Substitutions in a nanobody designed against a DUF4387 protein

The target is a DUF4387 domain-containing protein from Alphaproteobacteria. The site spans helices, loops and strands, with nonpolar side chains set among polar and charged ones.

Target sequence: MAARPLREIADIVRSKNAGPFRITFDILCKEKANYELIRSSGAITPQTVAKAYGLPVSEISSFFEIDMANAIKITIKRPRAQGSSGEGDMYGCQQHVPLMNIQIPIA

Starting nanobody (VHH) sequence: EVQLVESGGGLVQPGRSLTLSCAASGSFDDEYIYGWYRQAPGKQRELVAAIGDVRPTYADSVKGRFTISRDNAKNSIYLQMNSLRPEDTALYYCARANVLRPGEEYWGQGTQVTVSS

Backbone model:
């Protein structure tokens, strides 16, 4: 089984703060074939993303597969308290690393 | 340690059907993707079908003829193979990957499917 990390199939994987209590992730592909591979693989779901971040799935506040843009947009809630145990790992533009490491089974 | 045991292979005539089964010894979890792979003599192993928590994926060569399904209560994965052709002759393997743990994969020993007159 030839699984590759998401970063090797998607063209852009990024994160941004969406206000003080949310982080938005984008998975963007130039080629529709790569988008369809990611989307149909079952590797990127609210459940697997929540597990990759150590969160209950209820903390995935939105999950959109945007076929016309070859994109998946995911928003998670983060705890409000600054300096909470584990919270620093989820701030800023570098928090997309666990998402990038999710393994996509490819043929 | 996870064990995968395939069954249901055999010799069949072209145009007939077979159902392959894969019994998994471990519990199901959301990060697991199960797949059926096949390897014909002298060829590389290829994906036939895969199923995770959502919609299944199929190789182009089997699309419309084969259906993968999962029974969570029995911890089993099935491959319904219809309209079998001689080129479907291969050793069929069940496999499981963990999308959150790189390199974690388990394979069965395989079950032979032979499609011949």
């Amino acid at each position: 089984m030839a699984a590759r990390p998401l970063r090797e199939i998607a063209d852009i994987v990024r994160s941004k703060n969406a206000g003080p209590f949310r982080i938005t992730f984008d998975i963007l592909c130039k080629e529709k074939a790569n988008y369809e591979l990611i989307r149909s693989s079952g590797a990127i779901t609210p459940q697997t993303v929540a597990k990759a971040y150590g969160l209950p799935v209820s903390e995935i506040s939105s999950f959109f597969e945007i076929d016309m843009a070859n994109a998946i947009k995911i928003t998670i809630k983060r705890p409000r308290a600054q300096g909470s145990s584990g919270e620093g790992d989820m701030y800023g533009c570098q928090q997309h690393v666990p998402l990038m490491n999710i393994q996509i089974p490819i043929a | 340690e996870v064990q995968l045991v395939e069954s249901g292979g055999g010799l069949v005539q072209p145009g007939r059907s077979l159902t392959l089964s894969c019994a998994a010894s471990g519990s199901f979890d959301d990060e697991y993707i199960y797949g059926w792979y096949r390897q014909a003599p002298g060829k590389q192993r290829e994906l036939v079908a895969a199923i995770g928590d959502v919609r299944p994926t199929y190789a182009d060569s089997v699309k419309g003829r084969f259906t993968i399904s999962r029974d969570n209560a029995k911890n089993s994965i099935y491959l319904q193979m219809n309209s079998l052709r001689p080129e479907d002759t291969a050793l069929y393997y069940c496999a499981r990957a963990n999308v959150l743990r790189p390199g974690e994969e388990y394979w069965g020993q395989g079950t032979q499917v032979t499609v011949s007159s």

Every structure and outcome here is computed, a model's plausible guess rather than a measurement. Numbering runs sequentially along each chain and follows no antibody scheme. Each step modifies the running best, initially the starting design. Substitutions are always in the binder, within its three recognition loops, CDR1 to CDR3.

1. In CDR1, Asp30 rests against target Gln47, and Glu31 forms a salt bridge with target Lys51. Is predicted binding better after Asp30→His + Glu31→Arg, or not? It is worse, and the model finds no reliable placement for the binder. Removing two negative charges and adding a positive one near a lysine probably trades attraction for repulsion.

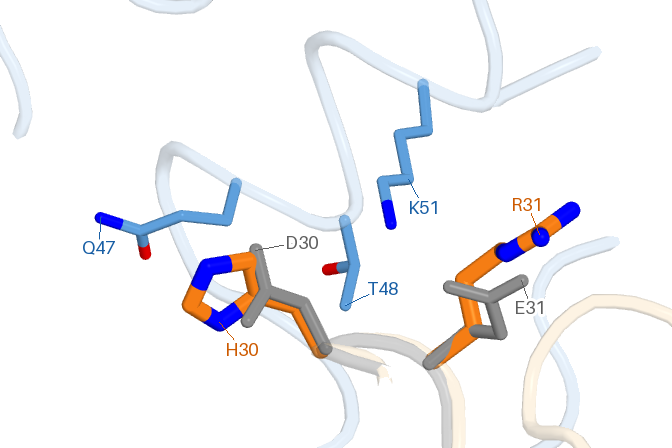
Asp30→His + Glu31→Arg overlaid on the earlier pose, with old side chains gray, new ones orange, and target Gln47, Thr48 and Lys51 blue. Dashes in these pictures mark polar contacts in a single prediction; only those that persist from model to model count as bonds in the text.

2. Glu31 pairs with target Lys51, while Glu105 in CDR3 hydrogen-bonds to the backbone of target Met1. Does Glu31→Asp + Glu105→Val help or harm modelled binding? It harms it, leaving the binder's position uncertain. Aspartate has less reach than glutamate, and a valine side chain cannot hydrogen-bond, but this pair does not show which matters.

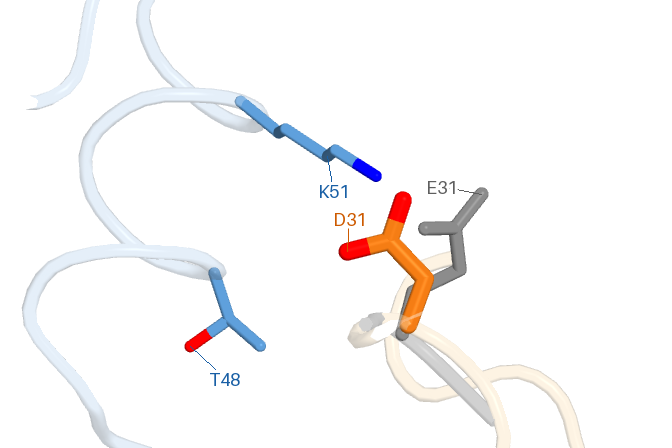
Glu31→Asp overlaid on the earlier pose, beside target Thr48 and Lys51.

3. Pro56 in CDR2 has no consistent contact with the target. Does Pro56→Thr make the predicted association less stable? No, it becomes more stable, and this variant is the new running best. Thr56 makes no lasting contact either, but neighboring Arg55 now lies against target Arg39 and Ser40, and binder Ile33 exchanges target Gly42 for Met1. Removing proline's backbone constraint may let the loop settle more favorably.

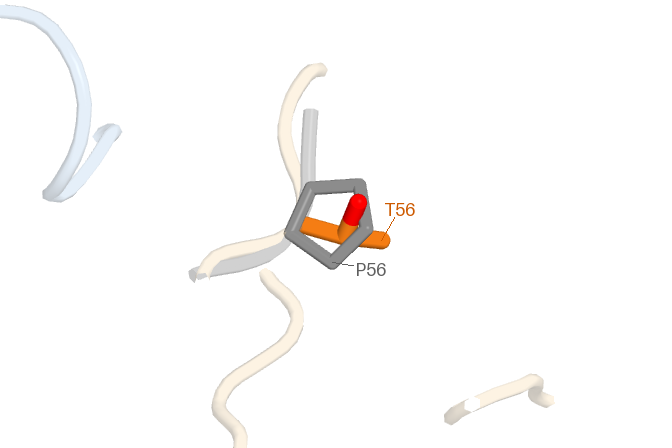
Pro56→Thr, with no target residue near enough to be drawn.

4. Ala50 in CDR2 has no regular partner on the target, and Asn98 in CDR3 only grazes target Gln103. What is the verdict on Ala50→Ile + Asn98→Ser? Detrimental, by prediction. Ile50 brushes target Pro105, and Ser98 still grazes Gln103. Among other shifts, binder Asp29 gains a salt bridge to target Lys51, while binder Leu100 loses target Ile102. These mixed changes do not clearly explain the loss.

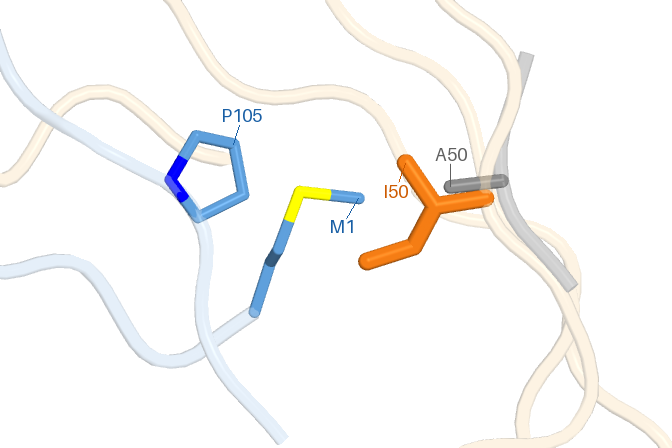
Ala50→Ile near target Met1 and Pro105.

5. Val99 in CDR3 nestles among target Ala43, Thr48, Ile102 and Pro105, and its backbone hydrogen-bonds to that of target Gln103. Is predicted binding preserved, improved or reduced following Val99→Gln? Greatly reduced, with no dependable complex emerging. A longer, polar side chain probably fits this largely nonpolar pocket poorly.

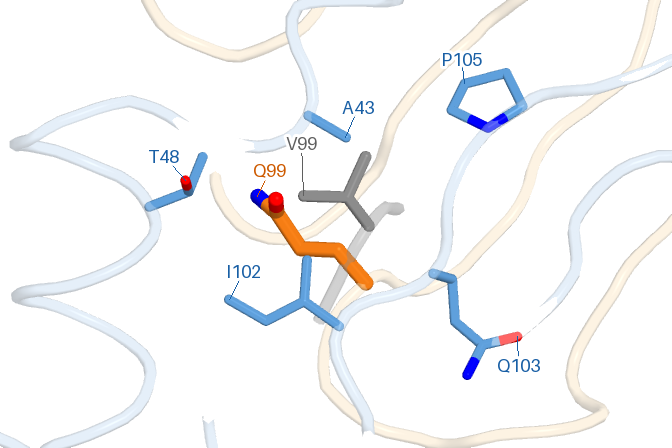
Val99→Gln among target Ala43, Thr48, Ile102, Gln103 and Pro105.

6. Val54 in CDR2 skims target Thr45, and Leu100 in CDR3 lies against target Lys51, Ala52 and Ile102. Is computed binding better after Val54→Gln + Leu100→Asp, or not? It is far worse, and the model cannot settle on an arrangement. Burying a charge in place of leucine is a likely cost, even beside a lysine, though Gln54 may contribute.

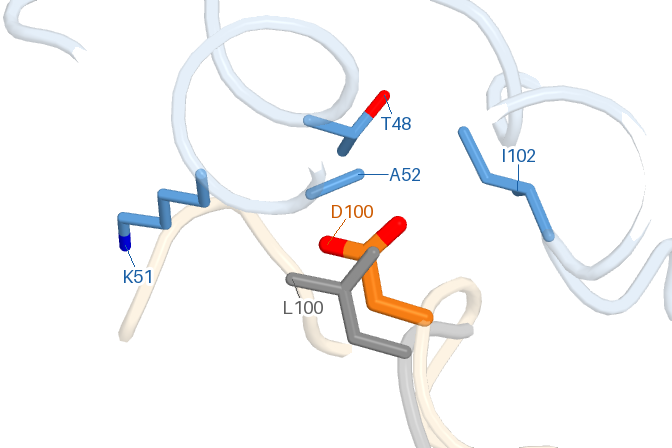
Leu100→Asp overlaid on the earlier pose, with target Thr48, Lys51, Ala52 and Ile102.

7. Asp30 touches target Gln47 and now forms a salt bridge with Lys51. Arg55 in CDR2 forms one with target Glu65, hydrogen-bonds to the backbone of Arg39, and lies along Arg39, Ser40 and Gly42. Does Asp30→Asn + Arg55→Trp help or harm predicted binding? It harms it severely, and no trustworthy structure results. Each substitution removes a charge used in a salt bridge, so either could be responsible.

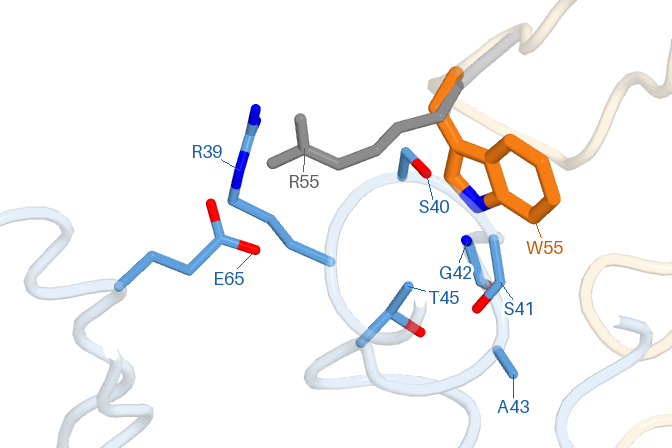
Arg55→Trp overlaid on the earlier pose, near target Arg39 to Ala43, Thr45 and Glu65.

8. Val99 occupies the pocket formed by target Ala43, Thr48, Ile102 and Pro105. Does Val99→Ile make the modelled association less stable? Yes, much less, and the binder can no longer be placed reliably. Isoleucine is nonpolar and branched like valine, with just one more carbon, which suggests that size and shape matter here as well as polarity.

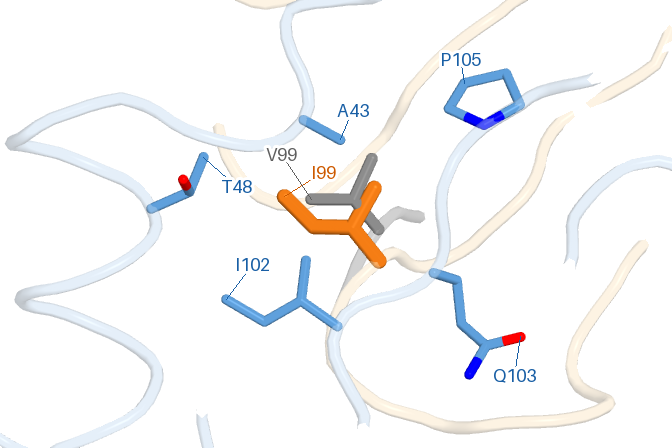
Val99→Ile among target Ala43, Thr48, Ile102, Gln103 and Pro105.

9. Arg55 engages target Glu65 and the Arg39 backbone, while Glu105 touches target Met1 and hydrogen-bonds to its backbone. What is the verdict on Arg55→Trp + Glu105→Phe? Strongly detrimental in the prediction, with the interface left unresolved. The two bulky aromatic groups probably cannot replace the polar interactions of the charged side chains.

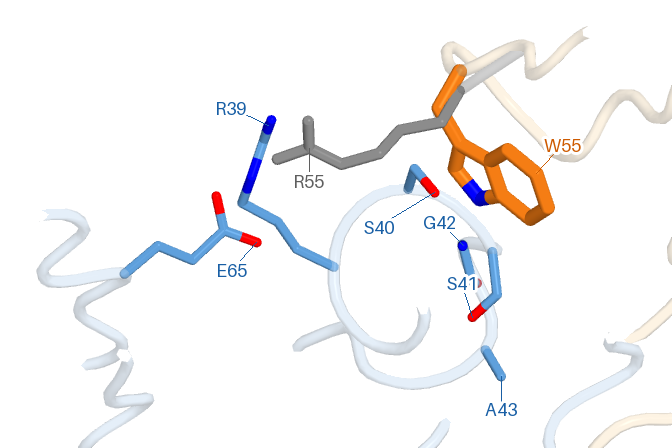
Arg55→Trp overlaid on the earlier pose, beside target Arg39 to Ala43 and Glu65.

10. Ile33 in CDR1 contacts target Met1, Ala43 and Pro105, and Arg55 pairs with target Glu65. Is expected binding preserved, improved or reduced following Ile33→Met + Arg55→Trp? Sharply reduced, with no convincing placement. Trp55 is common to three large losses, which casts suspicion on it, although it is never tested alone.

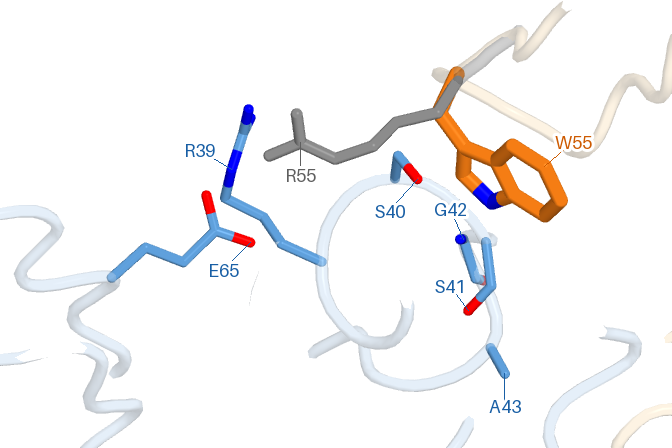
Arg55→Trp overlaid on the earlier pose, with target Arg39 to Ala43 and Glu65.

11. Asp29 in CDR1 lightly touches target Lys51. Arg55 pairs with target Glu65 but also sits near the like charge of target Arg39. Is predicted binding better after Asp29→Glu + Arg55→Glu, or not? It is much worse, and the geometry becomes uncertain. Any attraction to Arg39 may be outweighed by repulsion from Glu65, though the effect of Glu29 cannot be separated.

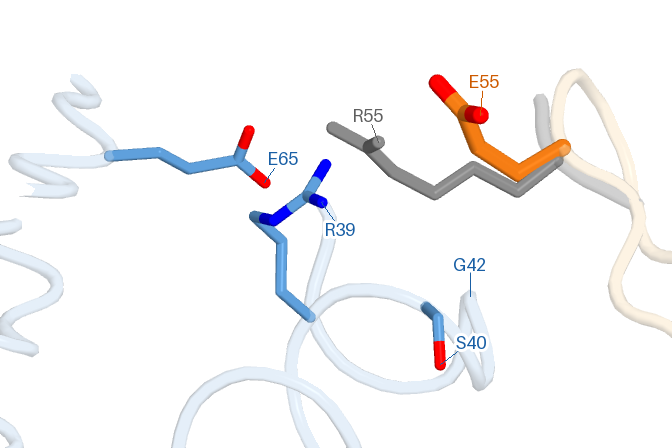
Arg55→Glu overlaid on the earlier pose, near target Arg39, Ser40, Gly42 and Glu65.

12. Asp53 in CDR2 makes no persistent target contact, and Ala97 in CDR3 touches target Met1. Does Asp53→Asn + Ala97→Leu help or harm computed binding? It helps, and both substitutions join the running best. Asn53 still lacks a partner, while Leu97 reaches target Ala2 and Pro105. In the binder's framework, Tyr37 moves from target Met1 to Ala2, hydrogen-bonding to its backbone, and Leu47 gains target Pro105. Leucine plausibly fills space that alanine leaves empty, but removing the charge at position 53 may also count.

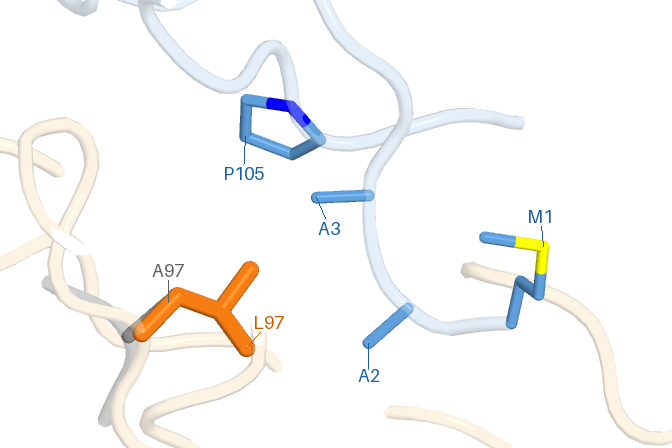
Ala97→Leu beside target Met1, Ala2, Ala3 and Pro105.

13. Thr57 in CDR2 hydrogen-bonds to target Ser40 and touches Ser41, while Glu105 now rests on target Ala2. Does Thr57→Asn + Glu105→Val make the predicted association less stable? No, it becomes more stable, and both are carried forward. Asn57 touches Ser40 without the hydrogen bond, Val105 stays on Ala2, and binder Val54 settles against target Thr45. Valine may suit a nonpolar neighbor, though neither substitution is isolated. Its presence in the losing pair of step 2 suggests that the accompanying changes matter.

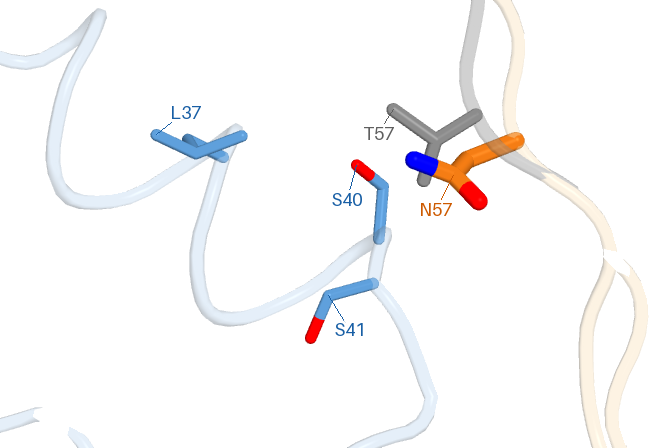
Thr57→Asn near target Leu37, Ser40 and Ser41.

14. Val99 sits against target Ala43, Thr48, Ile102 and Gln103, and Arg101 in CDR3 just reaches that glutamine. What is the verdict on Val99→Trp + Arg101→His? Highly detrimental, according to the model, which yields no credible complex. Tryptophan is probably too large for a pocket that disfavors even isoleucine, while the share due to His101 is unknown.

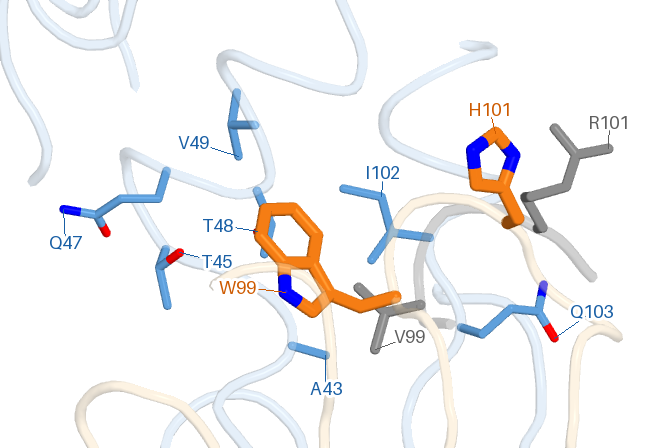
Val99→Trp + Arg101→His overlaid on the earlier pose, with target residues including Ala43, Thr48, Ile102 and Gln103.

15. Ile33 now contacts target Gly42, Ala43 and Pro105, next to the pocket holding Val99. Is predicted binding preserved, improved or reduced following Ile33→Leu + Val99→Leu? Reduced. Leu33 retains only Pro105. Leu99 keeps target Ala43 and the backbone hydrogen bond to Gln103, but no longer fits against Thr48, Ile102 or Gln103. Both side chains remain nonpolar, so altered shape is the likely cause.

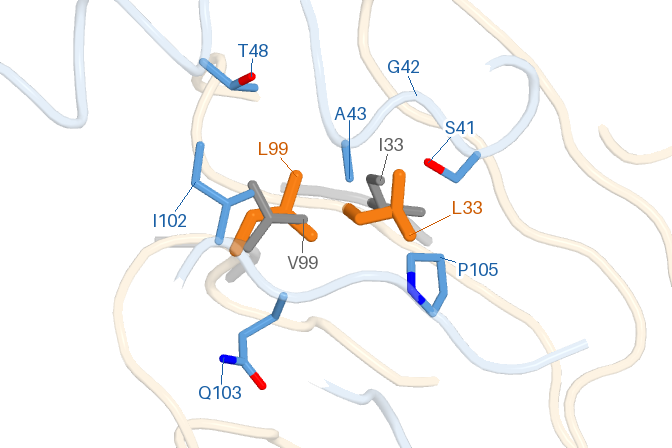
Ile33→Leu + Val99→Leu with target residues including Gly42, Ala43, Thr48, Ile102 and Pro105.

16. Arg55 holds target Glu65 and the Arg39 backbone, and Val99 fills its pocket beside target Ala43 and Thr48. Is modelled binding better after Arg55→Gly + Val99→Gln, or not? It is far worse. Gly55 only skims target Ser40 to Gly42, with no salt bridge. Gln99 keeps Ala43, Ile102 and its backbone hydrogen bond but loses Thr48. New contacts, including a backbone hydrogen bond from binder Thr56 to target Ser40, apparently cannot compensate.

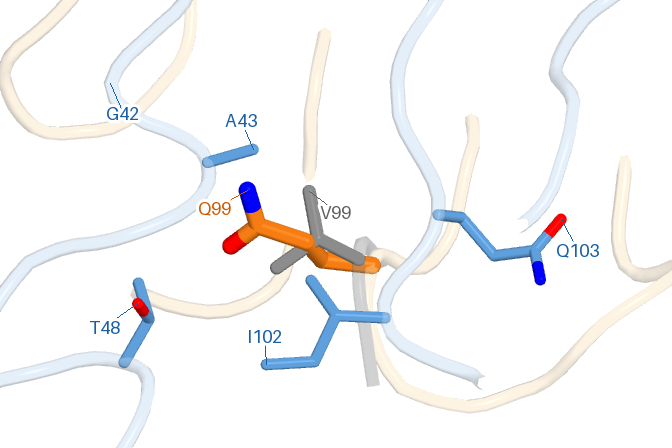
Val99→Gln among target Gly42, Ala43, Thr48, Ile102 and Gln103.

17. Glu31 still forms its salt bridge with target Lys51. Does Glu31→Asp alone help or harm predicted binding? It harms it. Asp31 keeps the bridge and lies against Lys51, and binder Asp29 also pairs with that lysine, but binder Val54 loses target Thr45. The shorter side chain may pull the binder out of position, though the contacts offer no clear explanation.

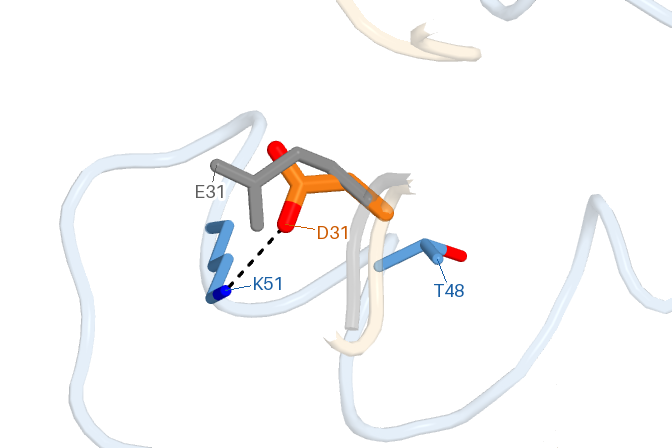
Glu31→Asp beside target Thr48 and Lys51.

18. Glu31 pairs with target Lys51, and Asn57 touches target Ser40. Does Glu31→Trp + Asn57→Gln make the computed association less stable? Yes, by a wide margin. Trp31 leans on Lys51 without a salt bridge, and Gln57 shifts to target Ser41. Binder Val54 and Leu97 lose target Thr45 and Ala2, respectively. The missing charge pair is a plausible cause, but the longer side chain at position 57 may add to it.

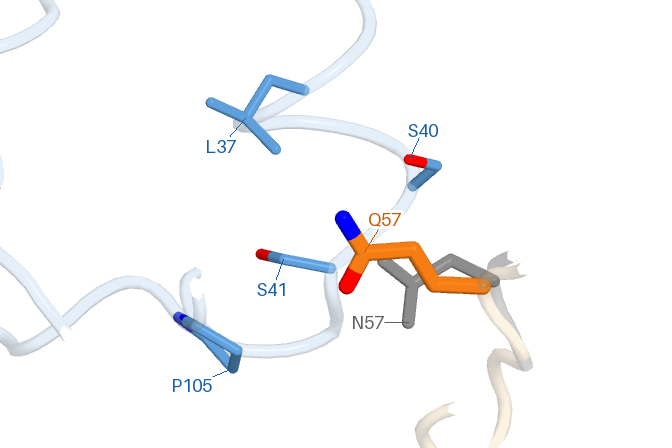
Asn57→Gln near target Leu37, Ser40, Ser41 and Pro105.

19. Val99 sits in its pocket, hydrogen-bonded through its backbone to target Gln103, which Pro102 in CDR3 also touches. What is the verdict on Val99→Gln + Pro102→Asn? Very detrimental, as predicted binding falls steeply and no clear arrangement remains. Gln99 alone produces a large loss in step 5, and removing proline might also loosen the loop.

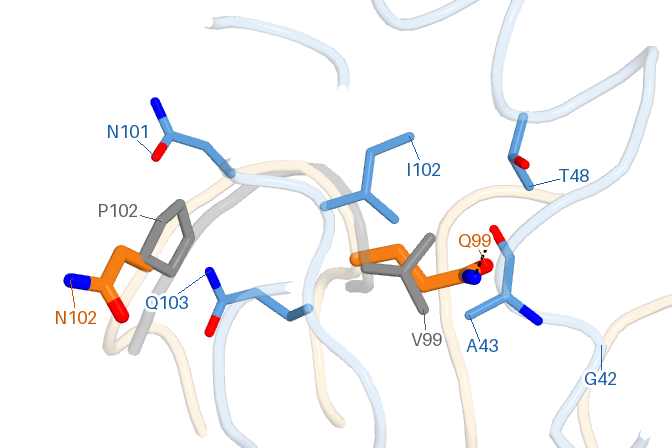
Val99→Gln + Pro102→Asn with target Gly42, Ala43, Thr48, Asn101, Ile102 and Gln103.

The best design overall comes from step 13 and carries Asp53→Asn + Pro56→Thr + Thr57→Asn + Ala97→Leu + Glu105→Val. It is predicted to bind far better than the starting design, and its interface is modelled with confidence.

Final sequence: EVQLVESGGGLVQPGRSLTLSCAASGSFDDEYIYGWYRQAPGKQRELVAAIGNVRTNYADSVKGRFTISRDNAKNSIYLQMNSLRPEDTALYYCARLNVLRPGEVYWGQGTQVTVSS

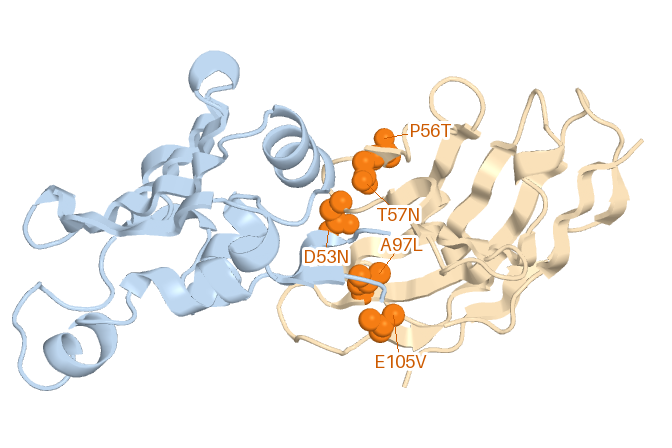
The whole final complex, with the target pale blue, the binder pale orange and side chains that differ from the start as orange spheres.

The predictions favor a binder with a closely fitted nonpolar center. Binder position 99 prefers a compact valine against target Ala43, Thr48 and Ile102, with its backbone bonded to Gln103. Binder Leu100 and Ile33 extend that surface, and framework Tyr37, Leu47 and Trp107 cover the ends of the target chain. Around the center, the favored designs keep two salt bridges: binder Glu31 to target Lys51, where the shorter aspartate does worse, and binder Arg55 to target Glu65. The evidence for positions 33, 55 and 100 comes only from paired substitutions.

Predicted gains lie around these anchors: threonine in place of proline at 56, and nonpolar Leu97 and Val105 near target Ala2, each introduced alongside an asparagine in CDR2. The predictions argue against larger or polar side chains at 99, a negative charge at 100, and removing or reversing the charge at 31 or 55.